# Mutating a nanobody against a DUF3006 protein

The target was a DUF3006 domain-containing protein from unclassified Halobacteriales, and the binder was a 118-residue nanobody. All structures and outcomes here were predicted, not measured.

Target sequence: MVQCWLVERDYGSRNLITLVYATPDGEREHRKEIPVTAIRNGAVTVTAAKAIDETDLTAAADPDRYRQEIERLRDEHEPDDTL

Starting nanobody: QVQLVESGGGLVQAGGSLRLSCAASRSISRIGLMGWYRQAPGKQRELVADIGLEGSTEYADSVKGRFTIARDNAKNTAYLQMNSLKPEDTAVYYCNAFAYGRYLFFLWGQGTQVTVSS

Predicted complex (target, then binder):
């Protein structure tokens, strides 16, 4: 388990939102689309950080940008803050 | 914070029509999924209709063919046209809307009463 930080959120088609959590060094990510209705009904809570199994991580799309965003997030938030 | 302003509720006889409106405050430009829930006394709140940003819709089985949801994206406003109203449609109707930007959250209206008399 690695604590990862929410570095990207992108509202797509069909009411899906893409959430990207990245490792603190910005080098690996967990990218998942969820229906926004899952946020409405409480099945998903979007937090500033969450623990992710290392086997679920892949190479990050934008490591430098993600490192910058994680520094900002850590400065402004506790890990379990809802975003 | 963005507020939802609901209007159009009221008292109507069975078989009648009402049109609900739900406008998000103009200070937010990114509103995604919009919809309506209703809650009758002693019952759980239930979905009535949803409409996505691209216009896709979903309806509760109990209102299909009678209710139509629409949206005007320029105004961040959703509309619920309610036709052929029945006494069992009596409820408080709550608008909700998904705000998406730096923060991700659903806004909920305070509710508008719809009462359908026999």
């Amino acid at each position: 388990m690695v604590q990862c930080w929410l570095v990207e959120r992108d509202y797509g088609s069909r009411n899906l939102i893409t959430l990207v959590y990245a490792t603190p060094d910005g080098e690996r990510e967990h990218r998942k689309e969820i229906p926004v209705t899952a946020i409405r009904n409480g099945a998903v809570t979007v937090t500033a950080a969450k623990a992710i199994d290392e086997t679920d991580l892949t190479a990050a799309a934008d490591p430098d940008r993600y490192r910058q965003e994680i520094e900002r997030l850590r400065d402004e938030h506790e890990p379990d803050d809802t975003l | 914070q963005v507020q939802l302003v609901e209007s159009g509720g009221g008292l109507v006889q069975a078989g009648g029509s009402l049109r609900l409106s739900c406008a998000a405050s103009r200070s937010i430009s990114r509103i995604g999924l919009m919809g309506w829930y209703r809650q009758a006394p002693g019952k759980q709140r239930e979905l009535v209709a949803d409409i996505g940003l691209e216009g896709s819709t979903e309806y509760a089985d109990s209102v299909k063919g009678r209710f139509t949801i629409a949206r005007d994206n320029a105004k961040n406003t959703a509309y619920l046209q309610m036709n052929s109203l029945k006494p069992e449609d009596t409820a408080v109707y709550y608008c909700n809307a998904f705000a998406y930007g730096r923060y991700l959250f659903f806004l909920w209206g305070q509710g508008t009463q719809v009462t359908v008399s026999s």

Numbering runs sequentially along each chain, not by an antibody scheme.

The starting design gathered around two target residues. Target Y11 met the nanobody's L33, L53, F98 and Y100, while target R40 formed a salt bridge with binder D50 and hydrogen bonds with binder Y37 and N96. From the nanobody's CDR3 loop, F98, L104 and F106 covered the target's hydrophobic I17, V36, I39 and V46.

Each variant was built on, and compared with, the best design so far: the baseline.

## 1. G52R and F106H

With G52R and F106H, the binder was predicted to hold the target far less firmly. Glycine 52 in CDR2 had grazed target N15, and phenylalanine 106 had rested against target V36, I39 and R40. No reliable pose emerged, so either added bulk or lost hydrophobic packing could be responsible. Neither mutation was kept.

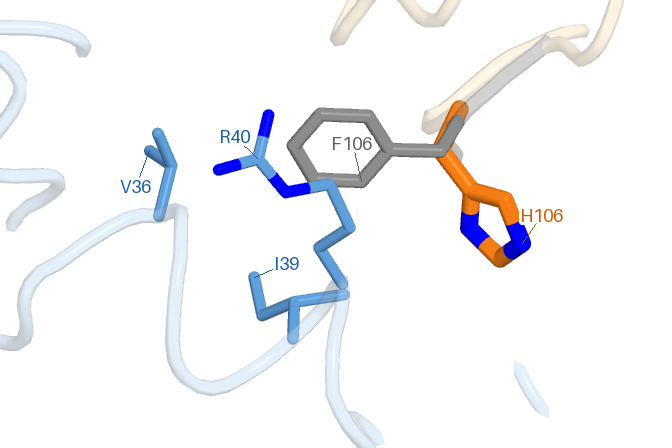
F106H overlaid on the earlier pose, with the old side chain gray, the new one orange, and target V36, I39 and R40 blue. Dashes in these pictures mark polar contacts in a single prediction; the text follows the consensus of the predictions, so the two can differ.

## 2. E58I and F105R

With E58I and F105R, the modelled binder appeared to bind far more tightly. Position 58 in CDR2 had no lasting target contact before or after. Arginine 105 brushed target T82 and L83, where phenylalanine had made no stable contact, and binder G101 gained a backbone hydrogen bond to target R9. Neither mutation can be credited alone, and both entered the baseline.

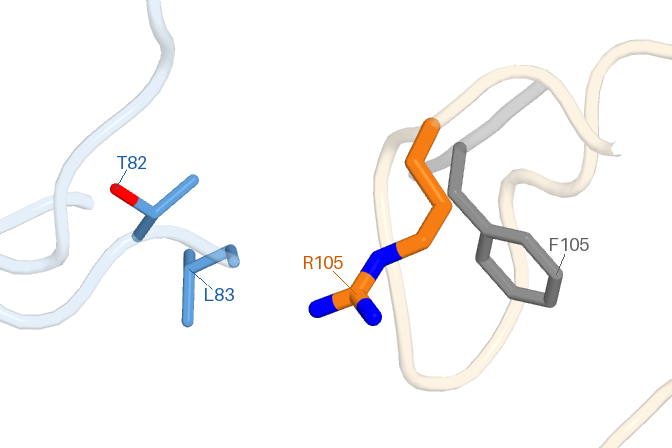
F105R beside target T82 and L83.

## 3. G101R

G101R was predicted to be affinity-enhancing. This CDR3 position kept its backbone hydrogen bond to target R9, while binder W108 lost contact with target R40. Those contacts do not explain the gain. The arginine was carried forward.

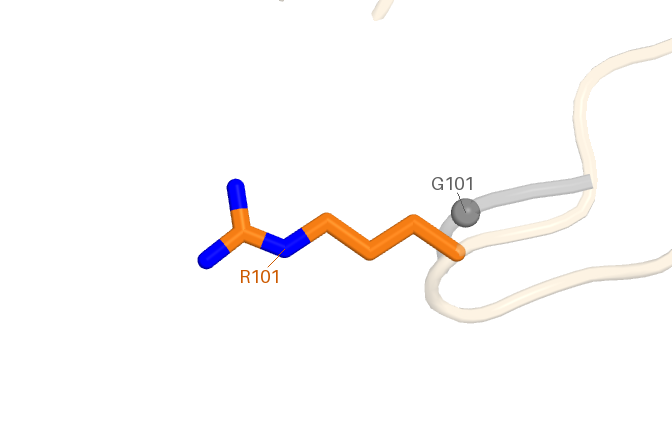
G101R, with no target residue close enough to draw.

## 4. L33D

The prediction for L33D was a large loss of affinity. The CDR1 leucine had lain against target N15 and V36, its backbone hydrogen-bonded to target Y11. Aspartate only skimmed all three, and binder D50 lost its salt bridge to target R40. A short, charged side chain probably could not replace leucine's packing, and the baseline stood.

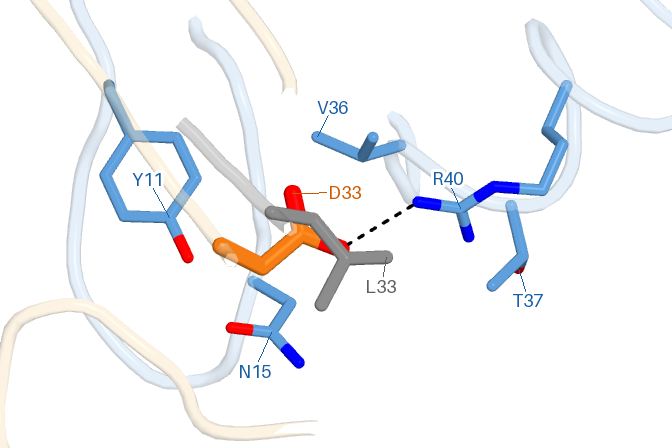
L33D among target Y11, N15, V36 and R40.

## 5. I28D

With I28D, the binder was expected to hold the target more firmly. Neither residue at this CDR1 position made lasting target contact, although binder F106 gained packing against target I39. The effect may have been indirect. I28D joined the baseline.

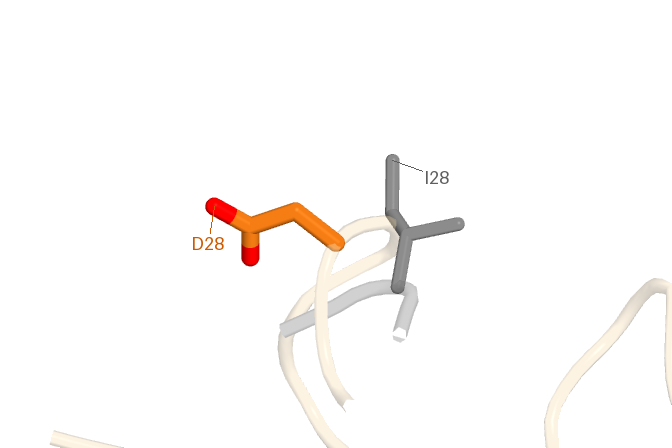
I28D, with no target residue near enough to show.

## 6. G32T

With G32T, the binder appeared to bind far less tightly in the prediction. The CDR1 glycine had lightly touched target Y11, and the variant had no dependable pose. Threonine may have crowded the site or strained the loop, so glycine stayed.

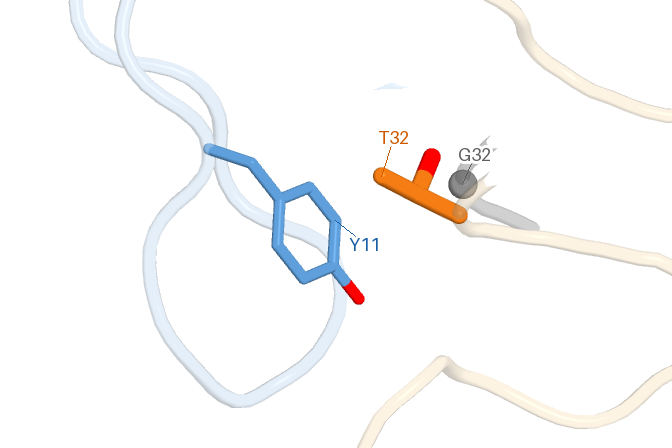
G32T next to target Y11.

## 7. G52R and F98W

G52R with F98W was computed to be strongly affinity-lowering. Binder F98 had nestled among target Y11, I17, V36 and I39, with binder G52 close to target N15. Both replacements added bulk, but without a trustworthy pose their effects remain unclear. Both were dropped.

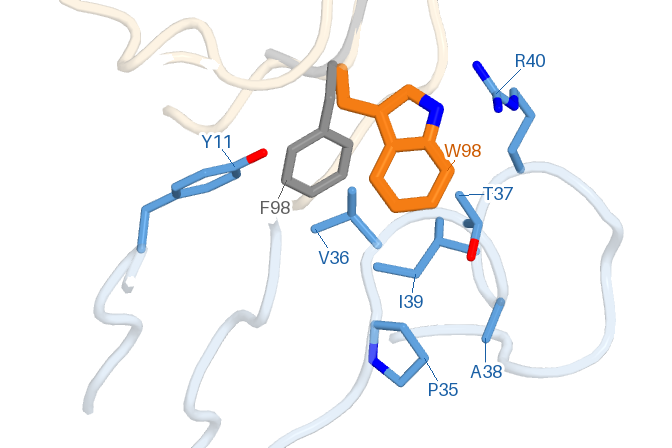
F98W overlaid on the earlier pose near target Y11, V36, I39 and R40.

## 8. Y100G

For Y100G, the predicted outcome was a steep loss of affinity. The tyrosine had leaned against target Y11, and the variant could not be placed reliably. Glycine removes the ring and loosens the backbone, either of which could unsettle CDR3. Tyrosine remained.

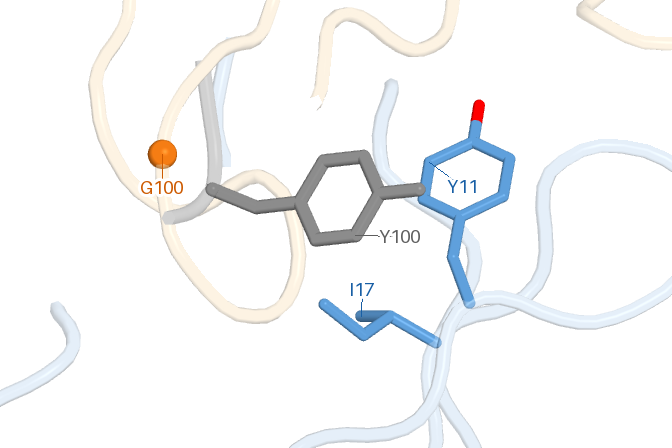
Y100G overlaid on the earlier pose beside target Y11 and I17.

## 9. Y100W and L104F

With Y100W and L104F, the modelled binder held the target far less firmly. Tryptophan still met target Y11. Phenylalanine kept leucine's contacts with target R9 and V46, lost L83, and added D10, I17, L19 and I39. Meanwhile, binder R102 lost its backbone hydrogen bond to target R9. The larger side chains may have displaced the loop, and neither was kept.

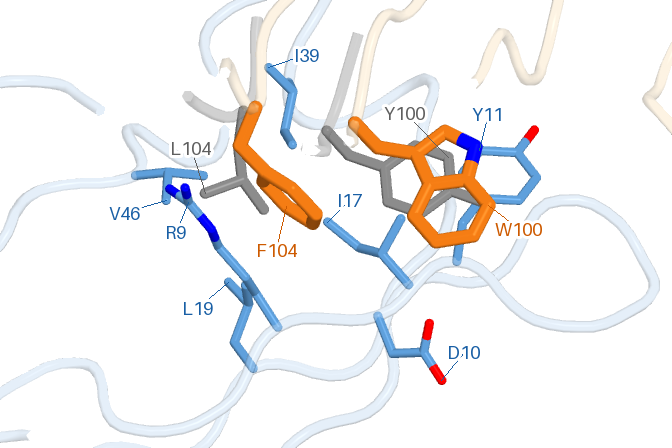
Y100W and L104F with target R9, Y11, I17, L19 and V46.

## 10. L53R

With L53R, the binder was predicted to bind about as tightly. Arginine lay against target Y11 as the CDR2 leucine had, perhaps using the hydrocarbon part of its side chain. The baseline kept leucine.

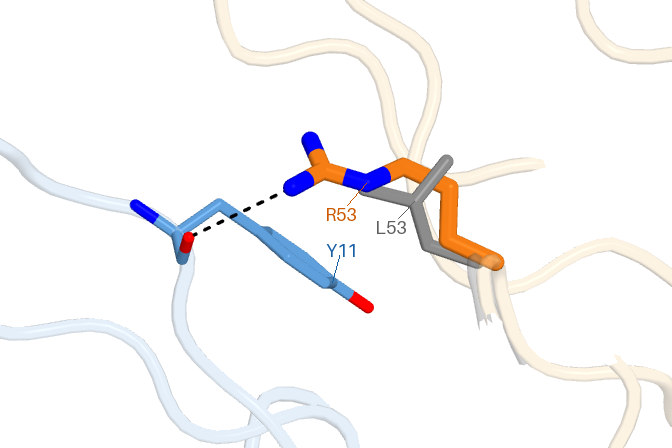
L53R beside target Y11.

## 11. L33F and F106P

L33F with F106P was predicted to be sharply affinity-lowering. Both original residues had touched target V36, and the variant found no convincing pose. A ring at 33 might crowd the interface, while proline at 106 removes aromatic surface and restricts the backbone. The pair was discarded.

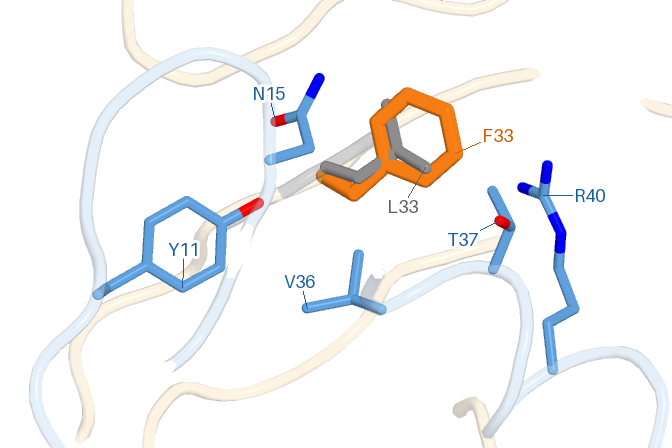
L33F overlaid on the earlier pose near target Y11, N15 and V36.

## 12. G52Y

The computed outcome for G52Y was a loss of affinity. Where glycine had just reached target N15, tyrosine pressed against R14 and N15, and binder L53 and E54 gained backbone hydrogen bonds to target S13. However, binder L33 lost contact with target N15. The rearrangement apparently cost more than the new contacts returned, so glycine stayed.

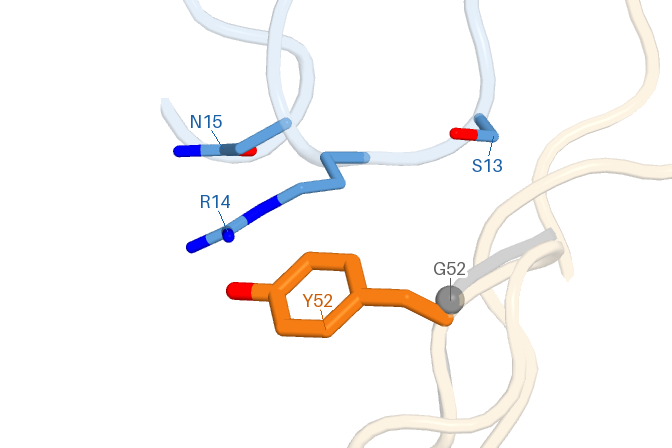
G52Y with target S13, R14 and N15.

## 13. G52T and Y100F

With G52T and Y100F, the binder was expected to hold the target less firmly. Threonine made fuller contact with target N15 and phenylalanine still met target Y11, but binder L104 lost target L83. The cost could lie in bulk at 52, the missing hydroxyl at 100, or both. Neither went forward.

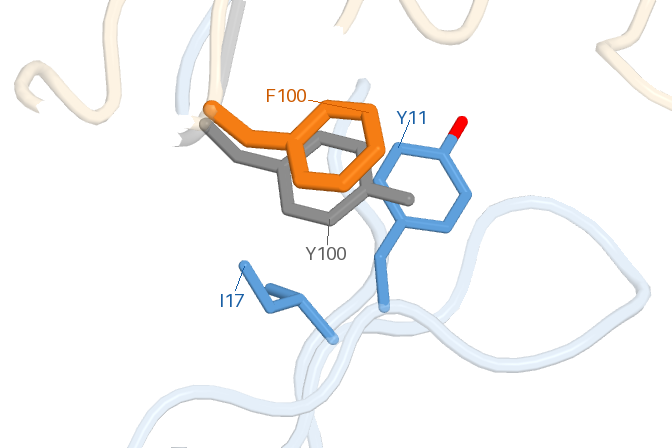
Y100F beside target Y11 and I17.

## 14. L33N

With L33N, the modelled binder appeared to bind far less tightly. No reliable pose replaced leucine's fit against target N15 and V36. Asparagine is neutral, which suggests that aspartate's earlier trouble went beyond charge and that this site prefers a hydrophobic side chain. Leucine remained.

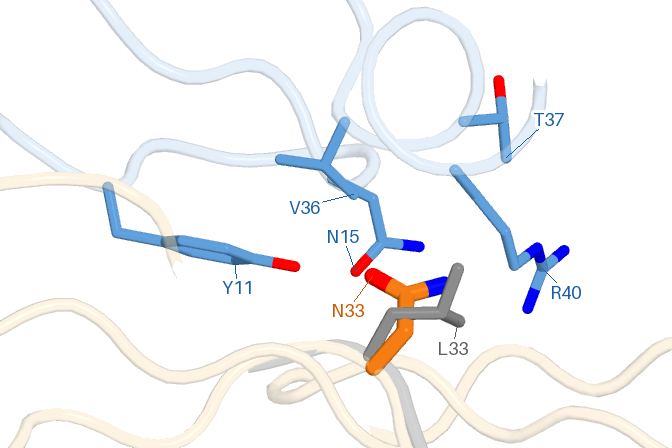
L33N overlaid on the earlier pose near target Y11, N15 and V36.

## 15. L104E

L104E was computed to be strongly affinity-lowering. Leucine had sat against target R9, V46 and L83. Glutamate could in principle pair with that arginine, but no credible pose emerged, perhaps because burying a charge beside hydrophobic residues is costly. It was dropped.

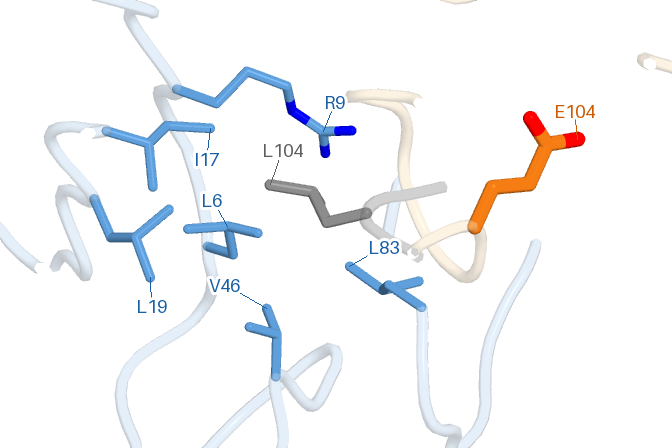
L104E overlaid on the earlier pose among target R9, I17, L19, V46 and L83.

## 16. Y103E

The prediction for Y103E was essentially no change in affinity. Tyrosine's contact with target L83 gave way to a backbone hydrogen bond to target R9, and binder L104 reached target L19. These changes may have balanced out, and the baseline stood.

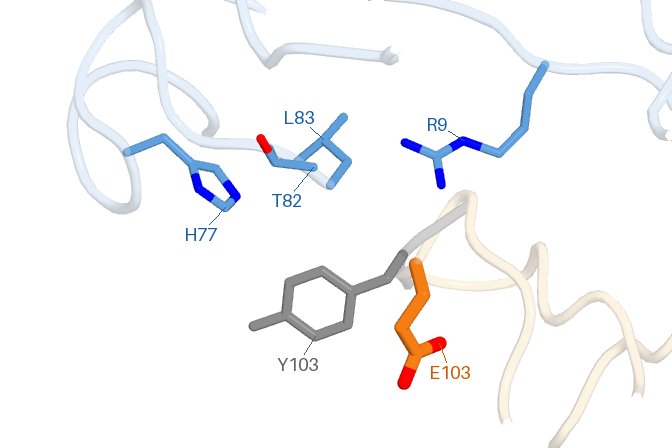
Y103E with target R9, H77, T82 and L83.

## 17. D50S and F106Y

With D50S and F106Y, the binder was predicted to hold the target far less firmly. Serine removed the charge that had paired with target R40, while tyrosine added a hydroxyl to a ring that had covered target V36, I39 and R40. The pose was uncertain and either mutation could have hurt. Neither was retained.

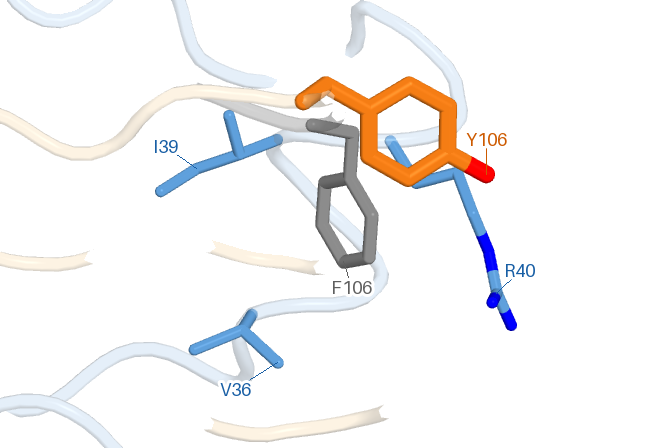
F106Y overlaid on the earlier pose beside target V36, I39 and R40.

## 18. F98L

F98L brought a predicted loss of affinity. Leucine still touched target Y11 and V36 but no longer reached I17 and I39. Binder L104 picked up those two while losing target R9 and L83, as though shifting to fill a gap. Phenylalanine stayed.

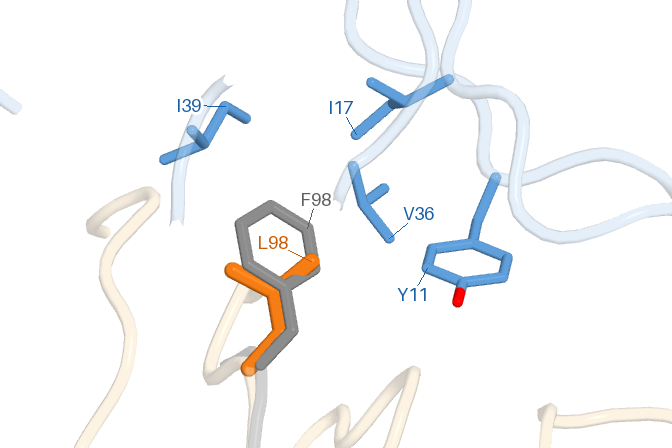
F98L among target Y11, I17, V36 and I39.

## The final design and what the target wants

The best design carried I28D, E58I, G101R and F105R, and was predicted to bind far better than the start, with a confidently modelled interface.

Final sequence: QVQLVESGGGLVQAGGSLRLSCAASRSDSRIGLMGWYRQAPGKQRELVADIGLEGSTIYADSVKGRFTIARDNAKNTAYLQMNSLKPEDTAVYYCNAFAYRRYLRFLWGQGTQVTVSS

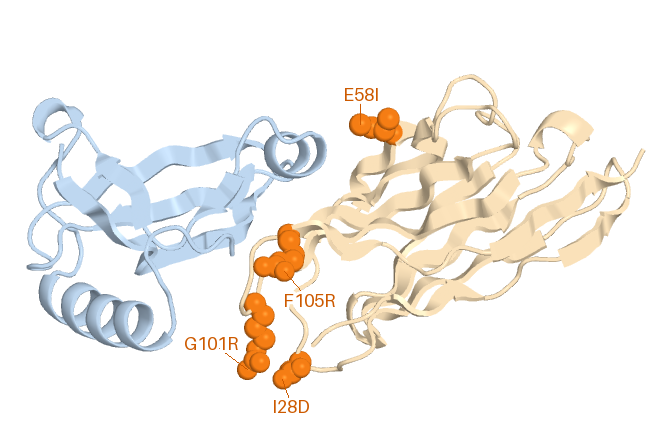
The final complex, with the target pale blue, the binder pale orange and the mutated side chains as orange spheres.

The predictions favor keeping the binder's hydrophobic center of L33, F98, L104 and F106, with Y100 against target Y11. Around target R40, the best design retained binder D50 for charge and Y37 and N96 for hydrogen bonds. F106 and D50 were only changed in pairs, however, and Y37 and N96 never were.

The predicted gains came outside that center: aspartate at 28, arginine at 101, and isoleucine at 58 together with arginine at 105, which ended up hydrogen-bonded to the backbone of target T82. Binder positions 53 and 103 each tolerated a charged replacement.

The predictions argue against polar side chains at binder position 33, an acid at 104, losing the rings at 98 and 100, and enlarging the glycines at 32 and 52, even when extra bulk makes new contacts.